The binder in this study covers a largely hydrophobic patch on a DUF2493 domain-containing protein. The patch takes in one side of a helix, the end of another and an exposed strand near the C-terminus, with charged loops around its rim. A 72-residue minibinder lays its first helix across this surface and pairs its third strand with the exposed one.

The target's sequence: MRVLVCGGRHWSDKAPIRNVLNLIPKIEVLIEGEARGADRLAKKVAGKRKIPVKELSAKWDKHGKAAGPIRNRKMLDEGDPDIVLAFHRNLEKSKGTRDMLQKAVSEGVPAAVCRE

The starting binder's sequence: MRRPRIFEFAERLAAETGNPVLYIDEDDEPYPDLGELLEAIERAVRAGKTLYVRLEVGDTEFLLKADRDFFR

Co-folded model of the target and the binder:
Amino acid sequence: MRVLVCGGRHWSDKAPIRNVLNLIPKIEVLIEGEARGADRLAKKVAGKRKIPVKELSAKWDKHGKAAGPIRNRKMLDEGDPDIVLAFHRNLEKSKGTRDMLQKAVSEGVPAAVCRE
Amino acid sequence: MRRPRIFEFAERLAAETGNPVLYIDEDDEPYPDLGELLEAIERAVRAGKTLYVRLEVGDTEFLLKADRDFFR
């Protein structure tokens, strides 16, 4: 299973990320966008479990405000995830996480939003 | 042909956390169980509609789109 992780830049708890990932029997690759918070914590959790990680950073210098949405599109097109996991306490306040979820669900990729 | 492994994942999360799985349509109307949800999806898809569905397990919300490809 190919797992994309996104979420809040202030997400600080690895335990929910580890617990949710442990419910997936075989993770082929973890896809993350190198944001602070959930993305980098998911990379750490994957690293300890020796899960391959595909990193796709936003290119802010090149695209300005469009860098996030462009990276999110690339994560779907190049990452080819089976599921999106979002870790965010308050989704209403995150345009980036909502953009990721909207793109994924509209293409038929299921998503799980973990608030705690 | 049953498709979404997301239902199996939601059920595993429910079992691990001791929470029920709530099956909710896009109008916030609950279904009594997965079987009723799947029948509603099948009817909508046969009518050429797309249905957006939510499952809730504790603090985790599952979001999915059901269309013609859902059962392939």

Nothing here is measured: the structures are computed, and every effect on binding is a prediction drawn from them. Each trial edits the binder and is compared with the best design so far, beginning with the starting sequence.

## Trial 1: Helix and strand

What do F9V and K65I do to the strength of the complex? They are predicted to weaken it greatly.

The binder's Phe9, in the first helix, lies among the target's Val20, Leu23, Ile24, Ile83 and Leu85. Its Lys65, on the third strand, touches the target's Val105 and hydrogen-bonds to the backbone of Ser106. Valine is much smaller than phenylalanine, and isoleucine's side chain cannot make that bond. The variant has no reliable placement on the target, and either edit could be responsible.

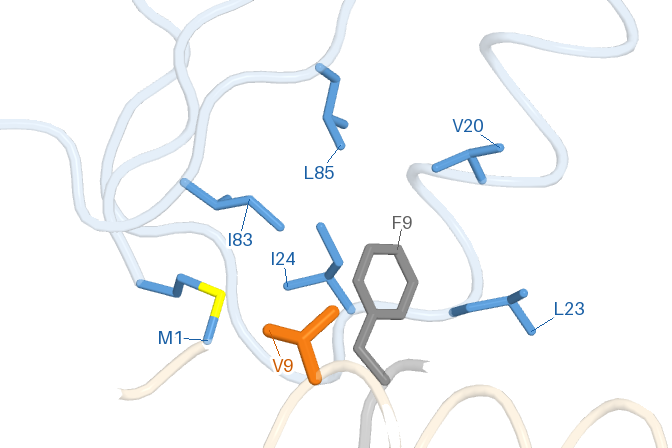
F9V near the target's Val20, Leu23, Ile24, Ile83 and Leu85, with the old side chain gray, the new one orange and target residues blue. Dashes in these pictures mark polar contacts in a single prediction; the text counts only contacts that most of the models share.

## Trial 2: A charge at position 62

Relative to the best design so far, is the F62R variant a tighter or a looser binder? Much looser, by prediction.

The binder's Phe62 rests against the target's Ala112, in the middle of the paired strands. With arginine there, no convincing complex emerges, probably because this greasy spot offers a charge no partner.

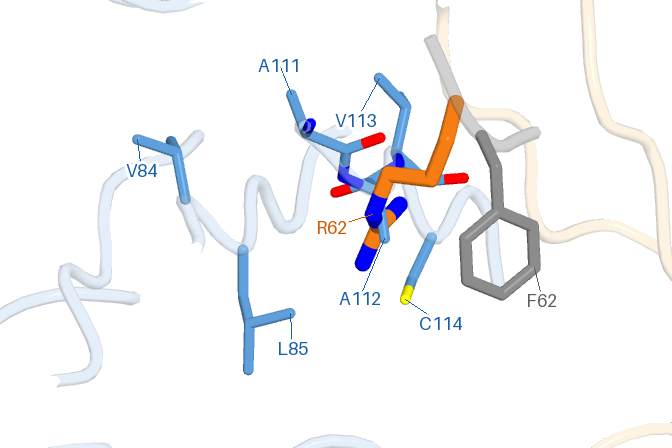
F62R, laid onto the earlier design's pose, near the target's Leu85, Ala112 and Cys114.

## Trial 3: Tryptophan in the helix

Is binding gained or reduced with L13W? It is predicted to be reduced.

The binder's Leu13 touches the target's Leu23, and tryptophan reaches Asn19 and Val20 as well. However, the backbone hydrogen bond between the binder's Asp59 and the target's Arg115 disappears. The bulky ring may gain its contacts by nudging the binder out of position.

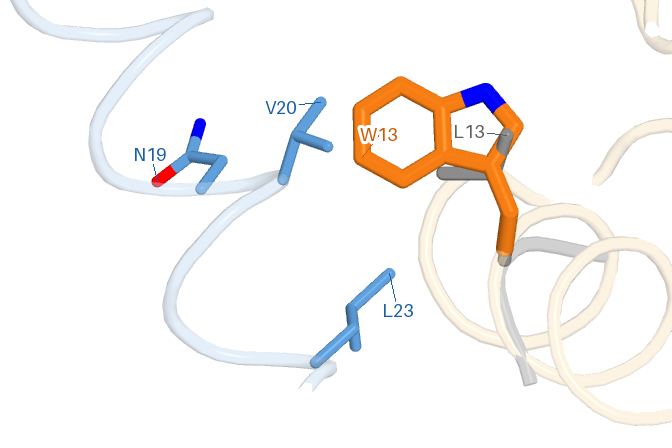
L13W beside the target's Asn19, Val20 and Leu23.

## Trial 4: Threonine at position 9

True or false: F9T strengthens binding to the target. False; predicted binding gets weaker.

Of the hydrophobic cluster around the binder's Phe9, threonine reaches only the target's Leu23. It is small, polar and branched close to the backbone, which likely suits neither an oily surface nor a helix.

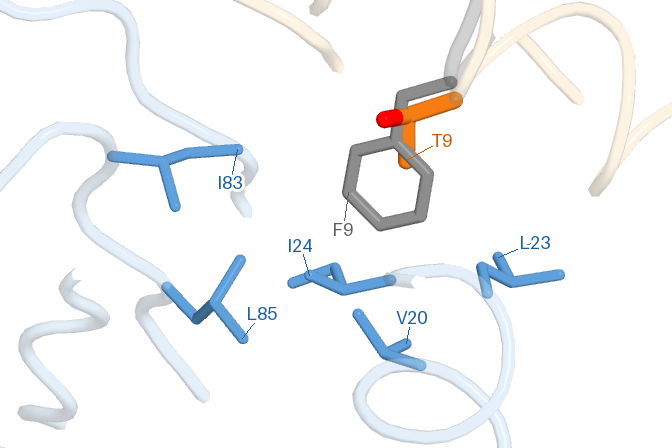
F9T with the target's Val20, Leu23, Ile24, Ile83 and Leu85.

## Trial 5: Positions 12 and 63

What do R12L and L63V do to the complex? They weaken it in the model.

The binder's Arg12 hydrogen-bonds to the backbone of the target's Leu23, whereas leucine merely grazes that residue. On the strand, Val63 keeps Leu63's backbone bond to the target's Ala111 and adds contact with Val105. The missing arginine bond is a plausible cause, though the edits are not tested apart.

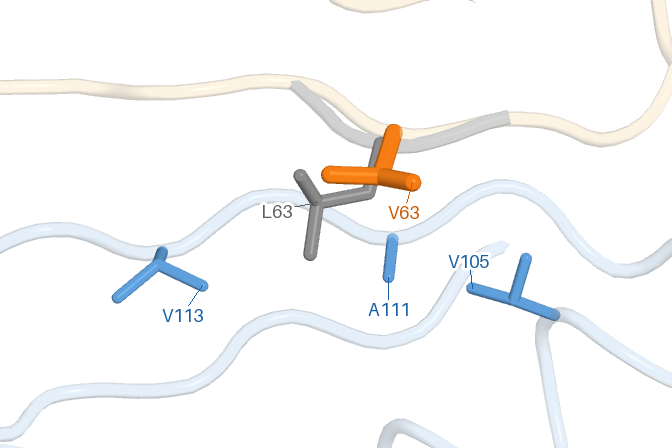
L63V near the target's Val105, Ala111 and Val113.

## Trial 6: Lysine and isoleucine

Does the R12K and T60I variant bind more tightly or more loosely? Neither; its predicted affinity roughly matches the best design so far, which stays in place.

Lysine keeps the hydrogen bond to the backbone of the target's Leu23, suggesting that either long, basic side chain can serve. The binder's Ile60 touches the target's Cys114, as threonine does. Neighboring Asp59 loses its hold on the target's Arg115 and Glu116 at no evident net cost.

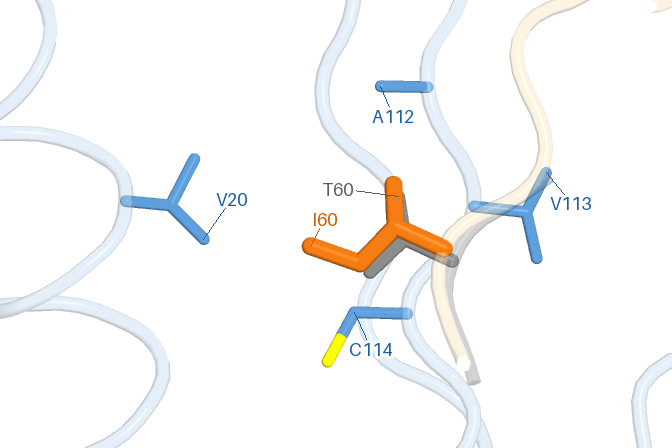
T60I near the target's Ala112, Val113 and Cys114.

## Trial 7: Positions 59 and 64

Is binding gained or reduced with D59S and L64I? Gained, the model predicts, and both edits carry forward.

The binder's Asp59 sits in a loop close to the target's Glu116, putting like charges together. Serine removes that repulsion while keeping the backbone bond to the target's Arg115. Ile64, like leucine, only brushes the target's Val105 and Pro110, while the binder's Lys65 now reaches Gly108. Charge relief is the likelier explanation, but it is not isolated.

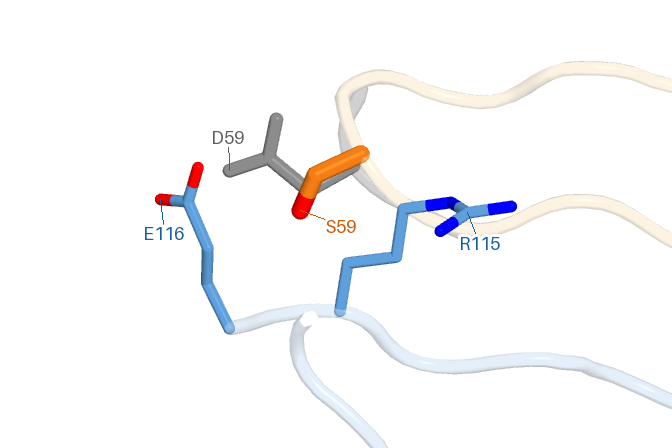
D59S beside the target's Arg115 and Glu116.

## Trial 8: A ring and a charge reversal

True or false: I6F with E61K strengthens binding. False; computed binding gets far weaker.

The binder's Ile6 nestles against the target's Ile83 and Pro110, but phenylalanine keeps only Pro110. Lys61 retains the backbone bond to the target's Val113 while bringing positive charge near Arg115. The binder also loses hydrogen bonds from Arg12 and Ser59, so a poorly fitting ring, repulsion or both may unsettle the wider interface.

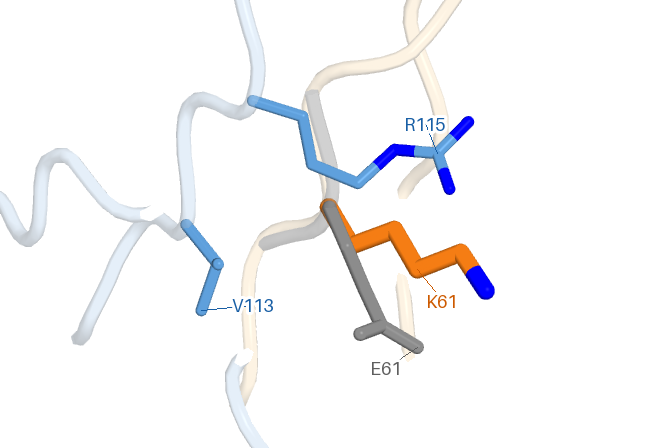
E61K with the target's Val113 and Arg115.

## Trial 9: Glycine and glutamate

What do R12G and L63E do to the strength of the complex? They are expected to weaken it severely.

The variant finds no dependable pose. Glycine removes the side chain that bonds to the target's Leu23 and touches Pro25, and it tends to loosen helices. Glutamate puts a charge into the strand pairing at the target's Ala111, amid hydrophobic neighbors. Either could do the damage.

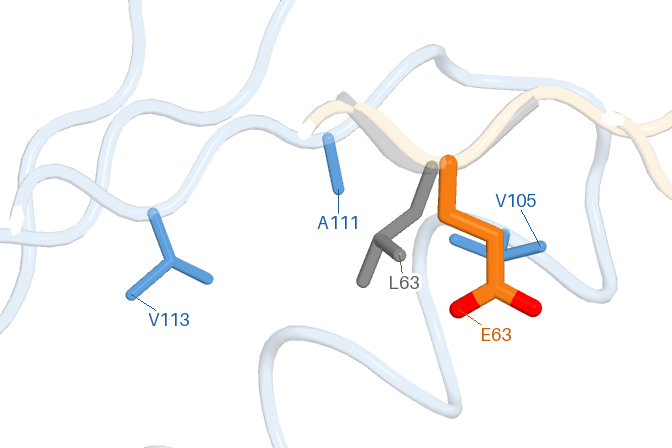
L63E near the target's Val105, Ala111 and Val113.

## Trial 10: Positions 16 and 64

Is the E16D and I64L variant a tighter or a looser binder? Neither; modelled affinity is about the same, and the edits are not kept.

The shorter Asp16 still touches the target's Leu23. Leu64 remains at the fringe of the target's Val105 and Pro110, although the binder's Lys65 slips away from Gly108. Since restoring leucine seems to cost little, D59S looks more like the useful half of trial 7.

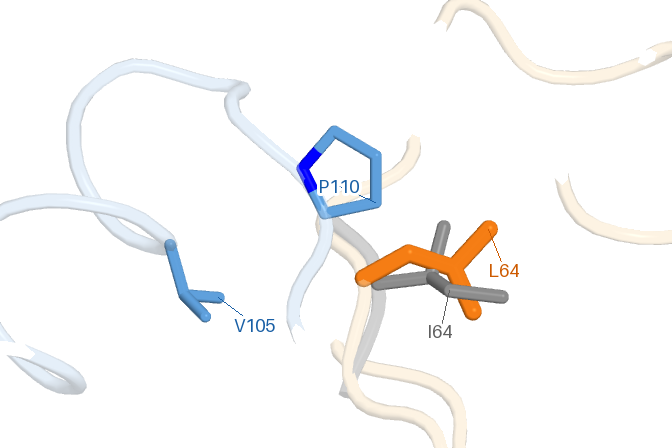
I64L near the target's Val105 and Pro110.

## Trial 11: Serine and methionine

Is binding gained or reduced with I6S and L63M? Reduced, according to the prediction.

The binder's Met63 keeps its backbone bond and spreads over the target's Leu101, Ala111, Ala112 and Val113. In the helix, though, Ser6 loses the target's Ile83, and Phe9 loses Leu85. The added strand contacts apparently fail to make up for a looser helix.

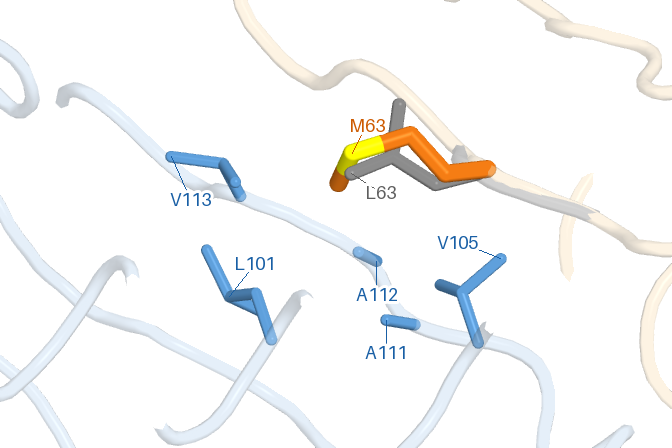
L63M among the target's Leu101, Val105, Ala111, Ala112 and Val113.

## Trial 12: Positions 9 and 63

True or false: F9T with L63G strengthens binding. False; predicted binding falls sharply.

The model cannot seat this variant with confidence. F9T alone still gave a placed complex on the starting design, so glycine probably adds harm. Its flexibility may undermine the binder's strand where it bonds to the target's Ala111.

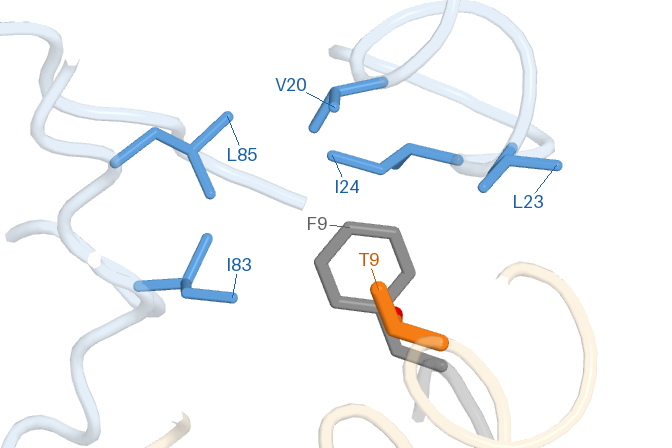
F9T, laid onto the earlier design's pose, near the target's Val20, Leu23, Ile24, Ile83 and Leu85.

## Trial 13: The N-terminus

What do R3N and R5F do to the complex? They are predicted to strengthen it, and this becomes the best design so far.

The binder's Arg3 has no lasting target contact, whereas asparagine hydrogen-bonds to the backbone of the target's Asp82 and touches Pro110. Phe5 gives up Arg5's salt bridge with Asp82 but extends its contact from the target's Met1 to Ile24 and Pro25. The new bond and the extra hydrophobic cover could both contribute.

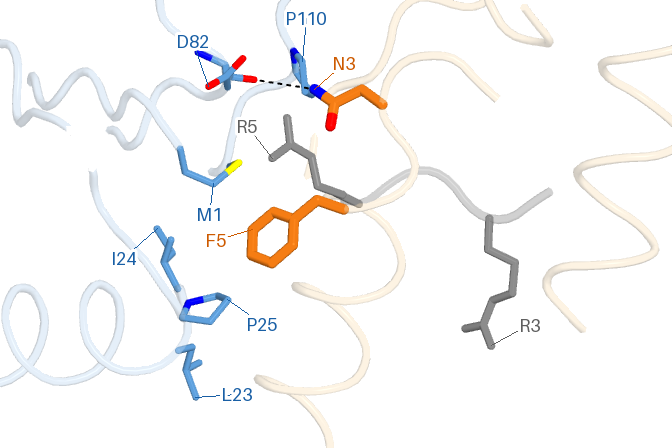
R5F and R3N with the target's Met1, Ile24, Pro25, Asp82 and Pro110.

## Trial 14: Leucine and arginine

Does the F9L and K65R variant bind more tightly or more loosely? More tightly in the model, so both edits are kept.

The contacts do not explain this result. The binder's Leu9 touches only the target's Leu23, and Arg65 repeats lysine's contacts with Val105, Ser106 and Gly108, hydrogen bond included. Threonine at position 9 had the same limited reach, so leucine's oilier, helix-friendly character may matter, or arginine may supply the gain.

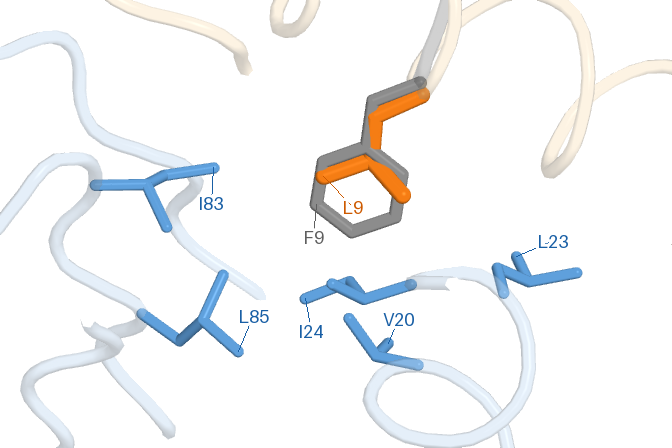
F9L with the target's Val20, Leu23, Ile24, Ile83 and Leu85.

## Trial 15: Two conservative swaps

Is binding gained or reduced with I6L and R65K? The prediction says reduced.

The binder's Leu6 keeps the target's Pro110 but loses Ile83, just as phenylalanine and serine did, hinting that isoleucine's shape matters. Lys65 keeps the bond to the target's Ser106 but no longer reaches Gly108. Either loss may count.

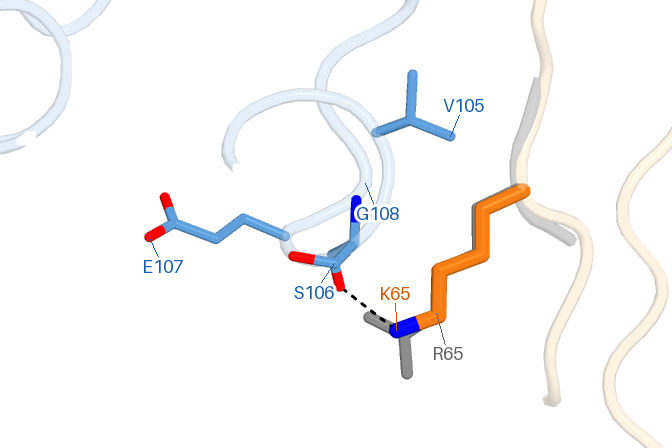
R65K beside the target's Val105, Ser106 and Gly108.

## Trial 16: Positions 3 and 65

True or false: N3R with R65F strengthens binding. False; modelled binding gets much weaker.

Returning to Arg3 gives up the binder's hold on the target's Asp82 and Pro110. Phe65 touches only the target's Val105, losing Gly108 and the bond to Ser106. Separate parts of the interface suffer at once, which may explain the size of the drop.

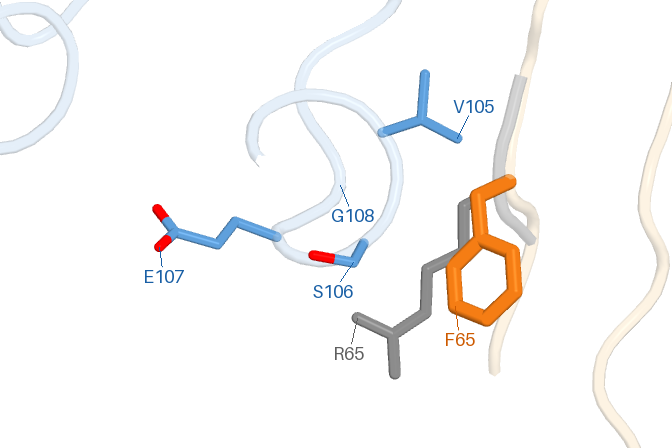
R65F beside the target's Val105, Ser106 and Gly108.

## Trial 17: Branched side chains

What do T60I and R65V do to the strength of the complex? They weaken it greatly, by prediction.

The binder's Ile60 still meets the target's Cys114, but the short Val65 reaches only Val105. The helix contacts shift too, with Phe5 leaving the target's Ile24 and Pro25 for Asp82 and Ile83. T60I was tolerated in trial 6, making valine the likelier cause.

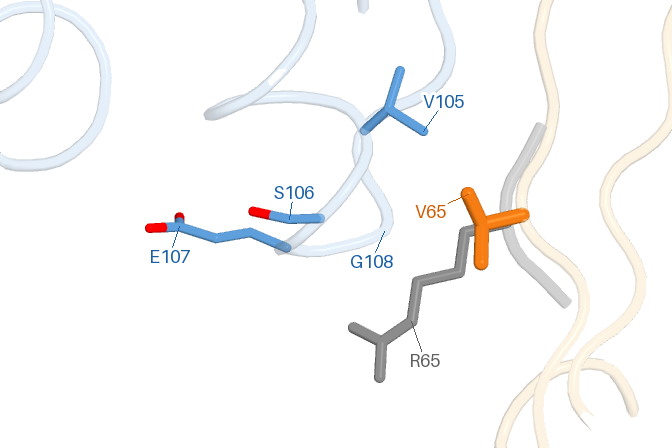
R65V near the target's Val105, Ser106 and Gly108.

## Trial 18: A loop charge

Is the E29R variant a tighter or a looser binder? Tighter, the model predicts, and it becomes the best design so far.

Neither side chain at this binder loop position makes steady contact with the target. Elsewhere, the binder's Arg2 gains a salt bridge with the target's Asp80, and Asn3 settles against Asp82. The effect seems indirect, perhaps through overall charge or the position of the N-terminus.

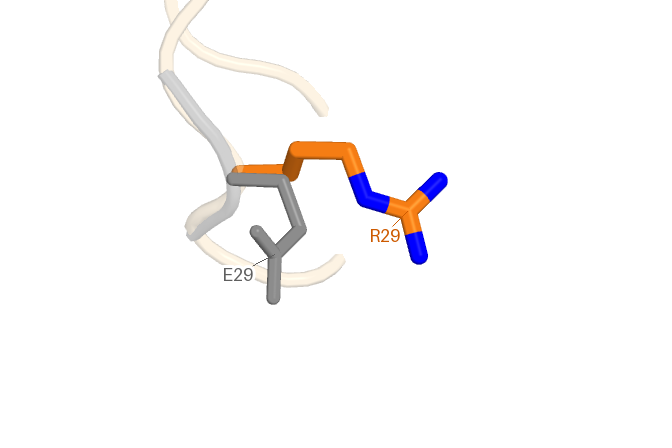
E29R, with no target residue close enough to be drawn.

## Trial 19: Two hydrophobic swaps

Is binding gained or reduced with E61V and R65L? Neither; predicted binding is essentially unchanged, and the edits are not kept.

The binder's Val61 keeps the backbone bond to the target's Val113 but loses glutamate's salt bridge with Arg115. Leu65 touches the target's Val105 and Ser106 without the hydrogen bond or the reach to Gly108. The binder's Arg2 salt bridge and Ser59 backbone bond also go. The contacts leave it unclear why these losses cost so little.

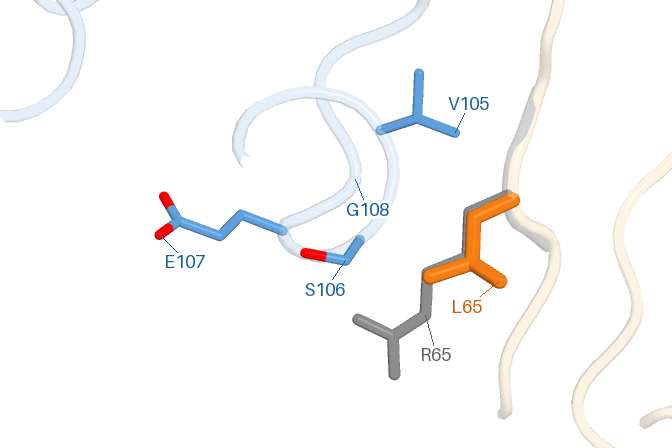
R65L beside the target's Val105, Ser106 and Gly108.

## What this target wants

The best design overall comes from trial 18 and carries R3N, R5F, F9L, E29R, D59S, L64I and K65R. Its interface is modelled with confidence, and it is predicted to bind far better than the starting design.

Its sequence: MRNPFIFELAERLAAETGNPVLYIDEDDRPYPDLGELLEAIERAVRAGKTLYVRLEVGSTEFLIRADRDFFR

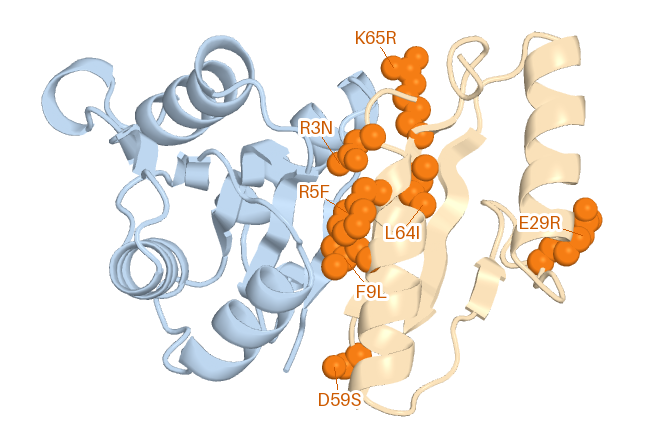
The final complex, with the target pale blue, the binder pale orange and side chains that differ from the start shown as orange spheres.

Along the binder's strand, the predictions favor backbone bonds from positions 59, 61 and 63 to the target's Arg115, Val113 and Ala111. They favor hydrophobic side chains at 62 and 63, and a neutral residue at 59 beside the target's Glu116. Position 65 appears in the best design as arginine, reaching the target's Val105, Ser106 and Gly108, although leucine is tolerated alongside E61V.

On the helix, the predictions favor Phe5 over the target's Met1, Ile24 and Pro25, and Ile6 against Ile83 and Pro110. The target's Leu23 is best met by leucine or phenylalanine at 9, leucine at 13 and a long, basic hydrogen-bond donor at 12. Nearer the N-terminus, Asn3 bonds to the backbone of the target's Asp82, and Arg2 pairs with Asp80 when the binder carries Arg29.

The clearest things to avoid, each tested alone, are arginine at 62, threonine at 9 and tryptophan at 13. Paired edits also count against replacing Ile6, and against glycine at 12 or 63, lysine at 61, glutamate at 63, and valine, isoleucine or phenylalanine at 65. Throughout, the predictions seem to reward a well-seated helix and strand more than extra contact at any one position.